User: What surface of acylphosphatase does this antibody Fv cover?

Target sequence: MSNVRAHVYIRGHVLGVFFRATTKEKASEYGIHGWVKNCTDGRVEAVFEGKKEAVDKIIDWCWKGPAGAFVEEMQVHKEEHSDAFDGFSIIF

Starting Fv: VH: QVQLVQSGAEVKKPGSSVKVSCKASGYTSKNSFISWVRQAPGQGLEWIGGILLNSGYTNYNAKFQGRVTITVDKSTTTAYMELSSLRSEDTAVYFCARMIDVPLPSGFGVWGQGTTVTVSS VL: DIQMTQSPSSLSASVGDRVTITCKASQSIYTNLAWYQQKPGKAPKFLIYAASSLHSGVPDRFSGSGSGTDFTLTISSLQPEDFATYFCQQLLDETLTFGQGTKLEIK

Advisor: It covers a patch of helix, strand and loop, where charged side chains lie alongside the target's hydrophobic C-terminal end. All structures and outcomes here are computed predictions, and none has been checked by experiment.

HC and LC mark the binder's heavy and light chains, numbered sequentially along each; residues without a chain label are the target's. HC F33, HC M99, LC L91 and LC L96 gather around target F92, while HC L52 and HC Y57 cover W35 and I91. HC D101 forms a salt bridge with K24, and LC E94 with K37.

User: What does HC P103->R + LC L92->A do as a first step?

Advisor: Predicted affinity falls sharply. In the starting design, HC P103 grazes A21, and the LC L92 backbone hydrogen-bonds to R20 and N38. The variant cannot be placed reliably, so its contacts are unknown. Either change might disturb a loop's shape. The start remains the incumbent, the best design so far.

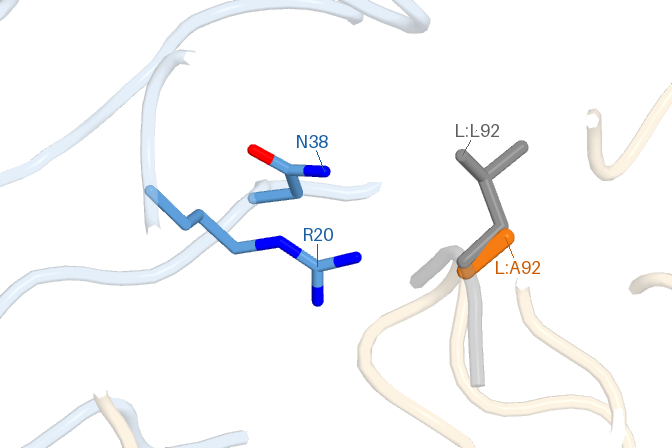
LC L92->A is overlaid on the earlier pose near R20 and N38, with the old side chain gray, the new one orange and target residues blue. Dashes in these pictures mark polar contacts in a single prediction; the description keeps to bonds found in a majority of the models.

User: And HC N31->Y + HC N54->D + LC E94->D?

Advisor: Predicted affinity is about level, so the incumbent stays. HC Y31 adds contact with D86 but loses the side-chain hydrogen bond to S89. HC D54 bonds to the D86 backbone while bringing like charges together. The shorter LC D94 keeps the K37 salt bridge but lets go of T40. Gains and losses may cancel.

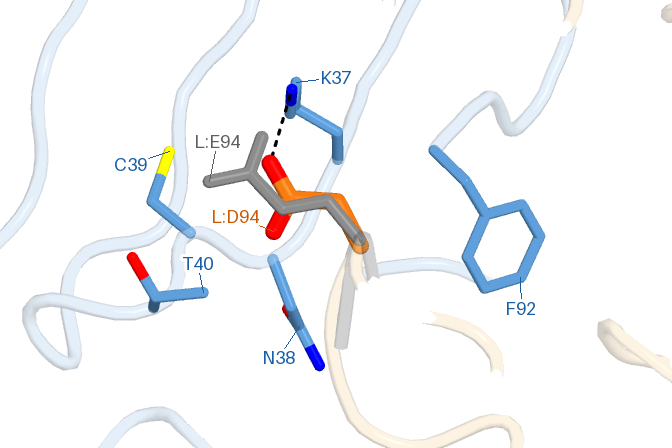
LC E94->D is shown with K37, T40 and F92.

User: What about LC L96->W alone?

Advisor: It is a far poorer predicted binder and is dropped. LC L96, in the third light-chain loop, rests against F92, and with tryptophan no dependable complex emerges. The space beside that target ring is probably too tight for an indole.

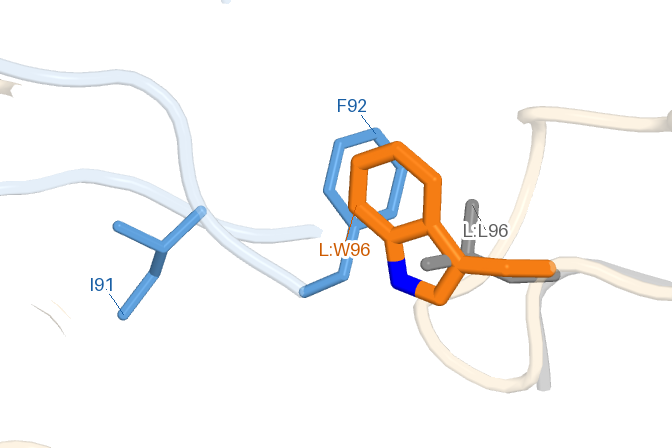
LC L96->W is overlaid on the earlier pose beside I91 and F92.

User: How does LC N32->D + LC E94->D fare?

Advisor: Predicted affinity rises, and both changes enter the incumbent. At LC 32, a hydrogen bond to R20 becomes a salt bridge. LC D94 retains the K37 salt bridge and, this time, the hydrogen bonds to T40. Acids plausibly suit these basic target residues, but neither change can be credited separately.

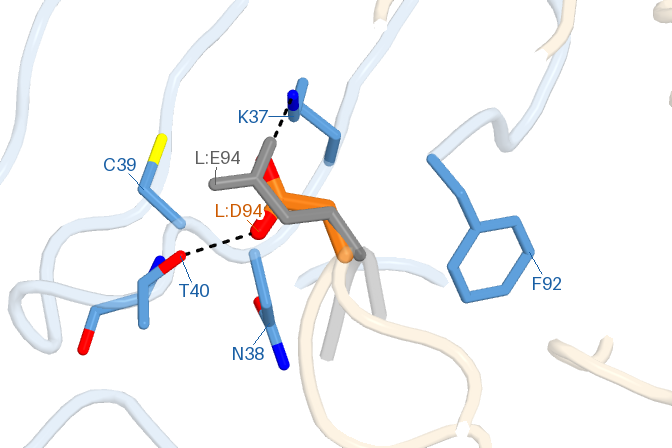
LC E94->D appears beside K37, T40 and F92.

User: What happens with HC F33->I + HC N54->R + LC D94->W?

Advisor: That step is a large predicted loss and is discarded. In the incumbent, HC F33 lies against I91 and F92, HC N54 meets A84 and F85, and LC D94 pairs with K37. The variant has no trustworthy placement; removing an aromatic contact and a charge pair while adding bulk could explain that.

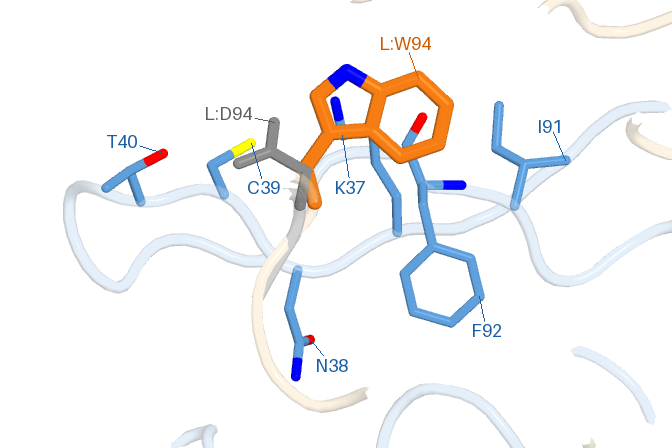
LC D94->W is superimposed on the earlier pose near K37, T40 and F92.

User: And HC V102->L?

Advisor: This change is expected to help and is carried forward. In the third heavy-chain loop, valine only brushes K24, whereas leucine brushes I90 too. Elsewhere, HC N54 gains a hydrogen bond to the A84 backbone. Such light contacts explain little, though the longer side chain may subtly adjust the fit.

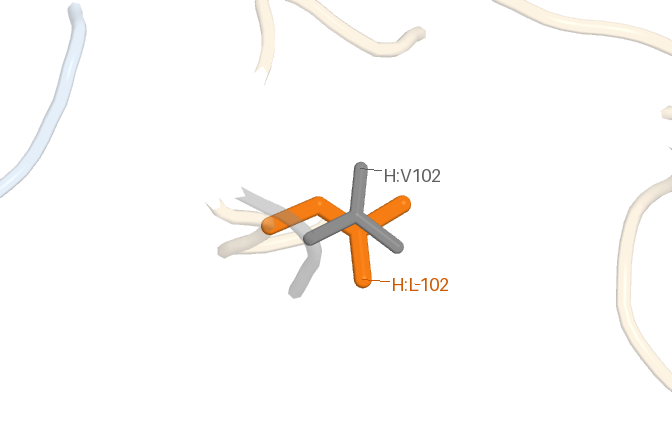
HC V102->L is shown with no target residue near enough to draw.

User: What comes of LC L91->I + LC D93->N?

Advisor: Predicted binding hardly moves, and neither is adopted. LC I91 preserves the backbone bond to R20 and the contact with F92, and LC N93 still rests on T40. Some heavy-chain hydrogen bonds to D86 and G34 disappear without evident net cost.

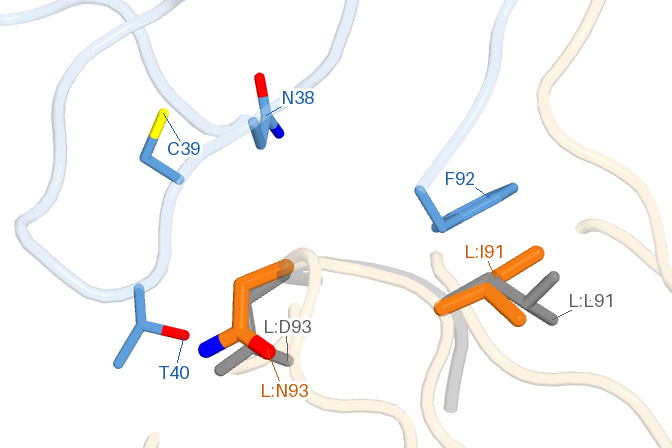
LC L91->I + LC D93->N is shown with N38, T40 and F92.

User: How about HC F33->L + HC L52->R?

Advisor: The pair is expected to hurt badly, so the incumbent stands. HC F33 and HC L52 together cover W35, I91 and F92, and the variant finds no reliable position. Losing a ring and bringing charge onto this hydrophobic surface are both plausible causes.

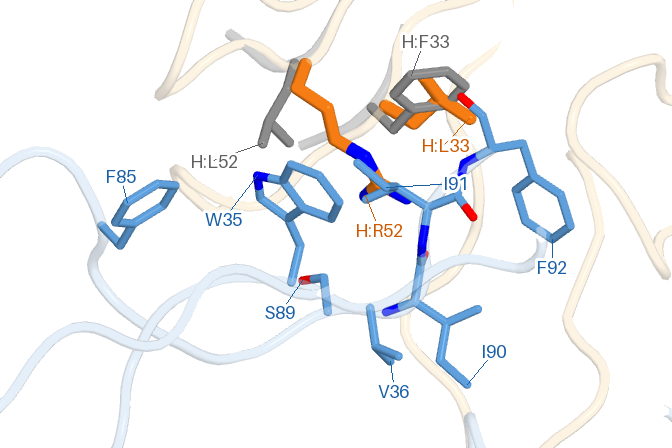
HC F33->L + HC L52->R is overlaid on the earlier pose near W35, I91 and F92.

User: What does HC N59->W + HC P105->L give?

Advisor: A poorer predicted binder, which is set aside. HC 59 trades F92 for W35 and K37. HC P105 sits against R20 and I90, while leucine only skims R20. HC Y57 also shifts from K37 and I91 toward R5, H7 and V47, suggesting that the added bulk loosens the fit around the target's end.

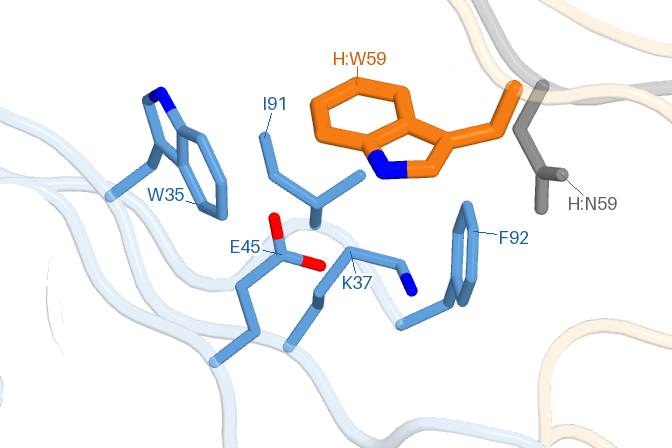
HC N59->W is drawn with W35, K37 and F92.

User: And HC M99->D + LC Y30->F + LC D94->E?

Advisor: Predicted affinity falls, and the incumbent holds. HC M99 contacts F92, but the shorter aspartate merely grazes I90, and HC L52 slips from I91 to F85. LC F30 still covers L15 and G16, and LC E94 keeps the K37 salt bridge. Reduced packing on I91 and F92 is a possible cause, though no change is isolated.

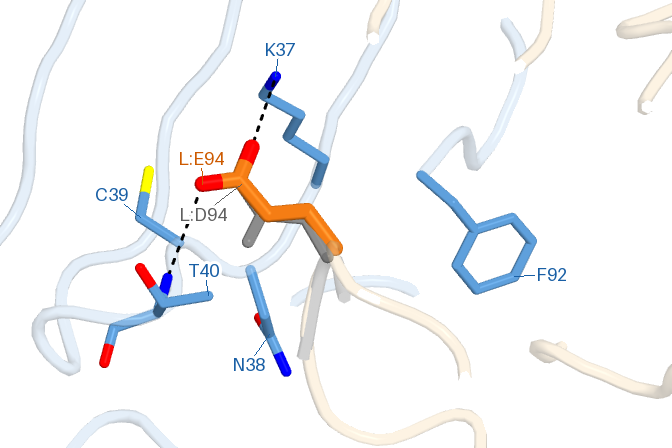
LC D94->E is shown among K37, C39, T40 and F92.

User: What about HC N31->Y + LC Y30->F + LC D94->Q?

Advisor: The predicted loss is large, and nothing is kept. Beforehand, HC N31 hydrogen-bonds to G34, D86, G87 and S89, LC Y30 covers L15 and G16, and LC D94 pairs with K37. The new contacts are too uncertain to describe. Losing the acid is a reasonable suspect, since HC Y31 appears earlier in a neutral combination.

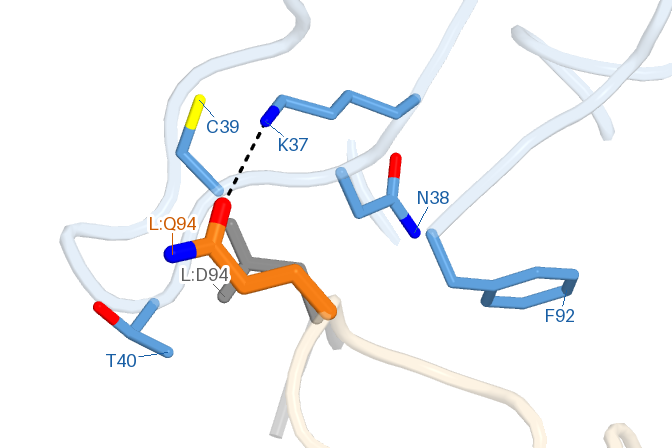
LC D94->Q is shown near K37, N38 and T40.

User: How does HC S55->L + HC P105->W turn out?

Advisor: Predicted affinity falls steeply, leaving the incumbent in place. HC L55 adds A84 to the existing F85 contact. HC W105 only skims R20, K24 and I90, giving up proline's closer packing. HC L104 leaves F18, and LC L92 loses its backbone bond to R20. Proline may hold the loop in a shape these neighbours depend on.

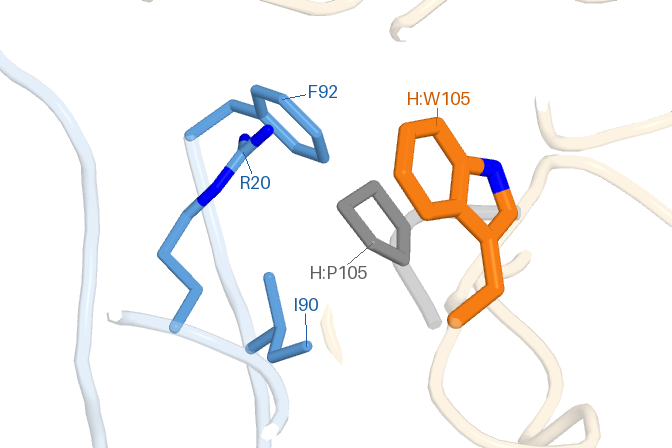
HC P105->W appears with R20, I90 and F92.

User: And HC N31->S + HC N54->G + HC M99->E?

Advisor: This is a better predicted binder and becomes the incumbent. HC S31 gives up the bond to G34 but adds a side-chain hydrogen bond to D86, still bonding to G87 and S89. HC G54 barely reaches A84, shedding asparagine's bond there and its F85 contact. HC E99 stays against F92, perhaps because glutamate has a reach that aspartate lacks. Which change supplies the gain is unresolved.

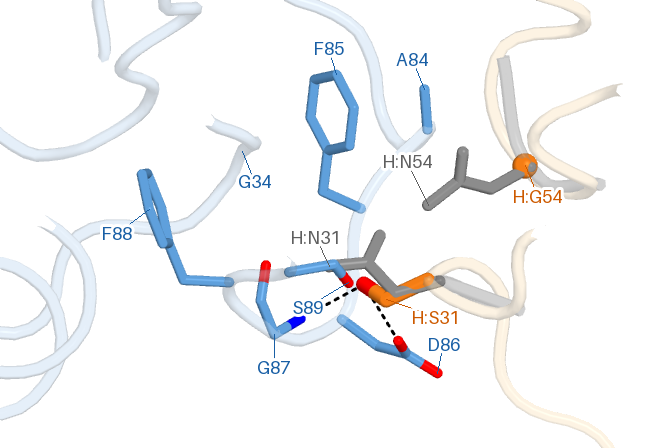
HC N31->S + HC N54->G is shown with A84, D86, G87 and S89.

User: What follows from HC P103->G + LC Y30->G + LC D93->L?

Advisor: The prediction is essentially unchanged, as is the incumbent. HC 103 remains lightly in touch with A21, K24 and I90, and LC 93 still meets T40. LC G30 abandons L15 and G16, and HC L104 leaves F18, while LC D94 gains packing against N38. The lost contacts may be peripheral or compensated.

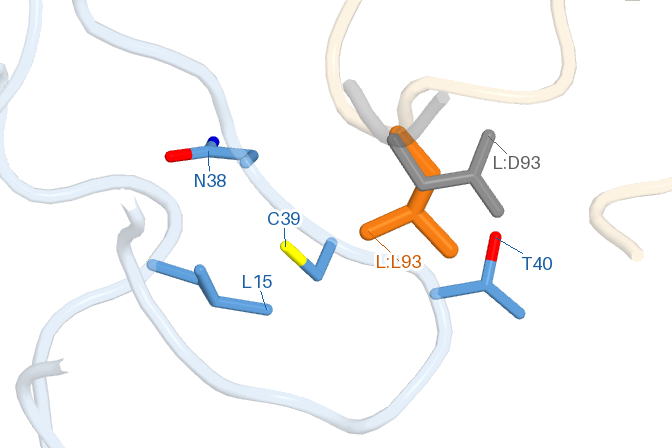
LC D93->L is drawn beside L15, N38 and T40.

User: How about HC S55->Y + LC L96->V?

Advisor: Together they are expected to hurt and are left out. HC Y55 extends beyond F85 to R5, W35 and A84, and LC V96 still touches F92. However, HC Y57 comes off W35, and HC N59 no longer packs against F92. The new ring may win its contacts by displacing its neighbours.

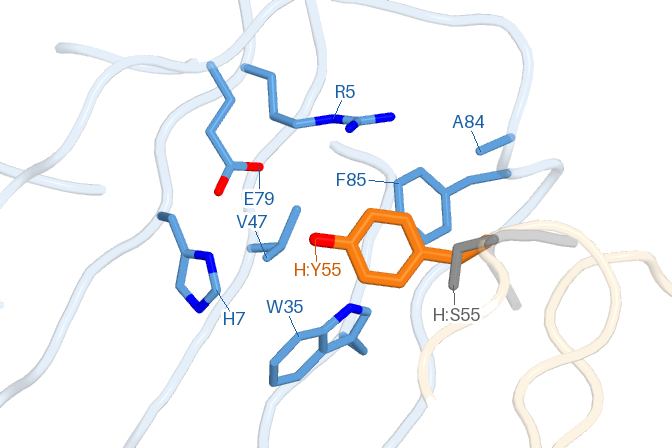
HC S55->Y is shown with R5, W35, A84 and F85.

User: What does LC Y30->F + LC D32->N do?

Advisor: Predicted affinity holds steady, and the incumbent is retained. LC F30 covers L15 and G16 without the hydroxyl. LC N32 returns from a salt bridge to a hydrogen bond with R20, which suggests that a neutral polar partner can suffice there.

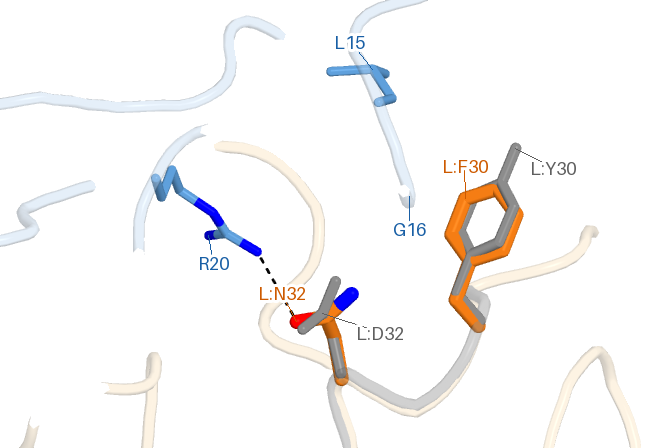
LC Y30->F + LC D32->N appears with L15, G16 and R20.

User: And LC Y30->W?

Advisor: There is no clear predicted gain or loss, so tyrosine stays. Tryptophan lies on the same L15 and G16, and its larger ring apparently finds nothing more to use.

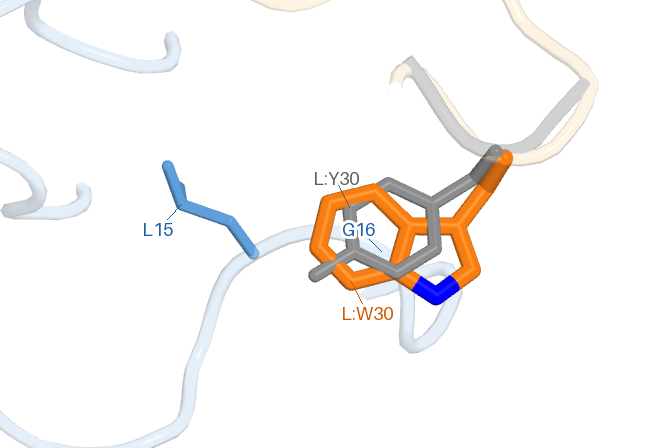
LC Y30->W is shown against L15 and G16.

User: Which design is best overall?

Advisor: The incumbent carrying HC N31->S + HC N54->G + HC M99->E + HC V102->L + LC N32->D + LC E94->D, a far better predicted binder than the start.

Its sequence: VH: QVQLVQSGAEVKKPGSSVKVSCKASGYTSKSSFISWVRQAPGQGLEWIGGILLGSGYTNYNAKFQGRVTITVDKSTTTAYMELSSLRSEDTAVYFCAREIDLPLPSGFGVWGQGTTVTVSS VL: DIQMTQSPSSLSASVGDRVTITCKASQSIYTDLAWYQQKPGKAPKFLIYAASSLHSGVPDRFSGSGSGTDFTLTISSLQPEDFATYFCQQLLDDTLTFGQGTKLEIK

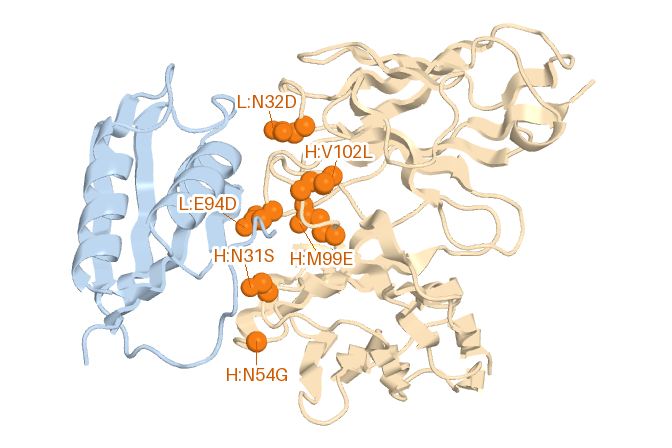
The whole final complex shows the target in pale blue and the binder in pale orange, with side chains that differ from the start as orange spheres.

User: What does this target want from a binder?

Advisor: The predictions favor close packing around W35, I91 and F92, supplied by rings at HC 33 and HC 57 and medium aliphatic side chains at HC 52, LC 91 and LC 96. HC 99 seems to need the length of methionine or glutamate to reach F92. Proline fits at HC 105 against R20 and I90, and leucine is preferred to valine at HC 102.

Around that core, they favor polar partners: an acid at LC 94 for K37, and aspartate or asparagine at LC 32 for R20. HC D101 pairs with K24, though it is never varied. Small residues at HC 31 and HC 54 suit the loop around D86, at least in combination with HC E99. LC 30 and LC 93 appear permissive.

The clearest thing to avoid is tryptophan at LC 96. With less certainty, because the changes come in groups, the predictions also argue against removing the HC F33 ring or the LC 94 acid, putting arginine at HC 52, and adding bulk at HC 55, HC 59 or HC 105.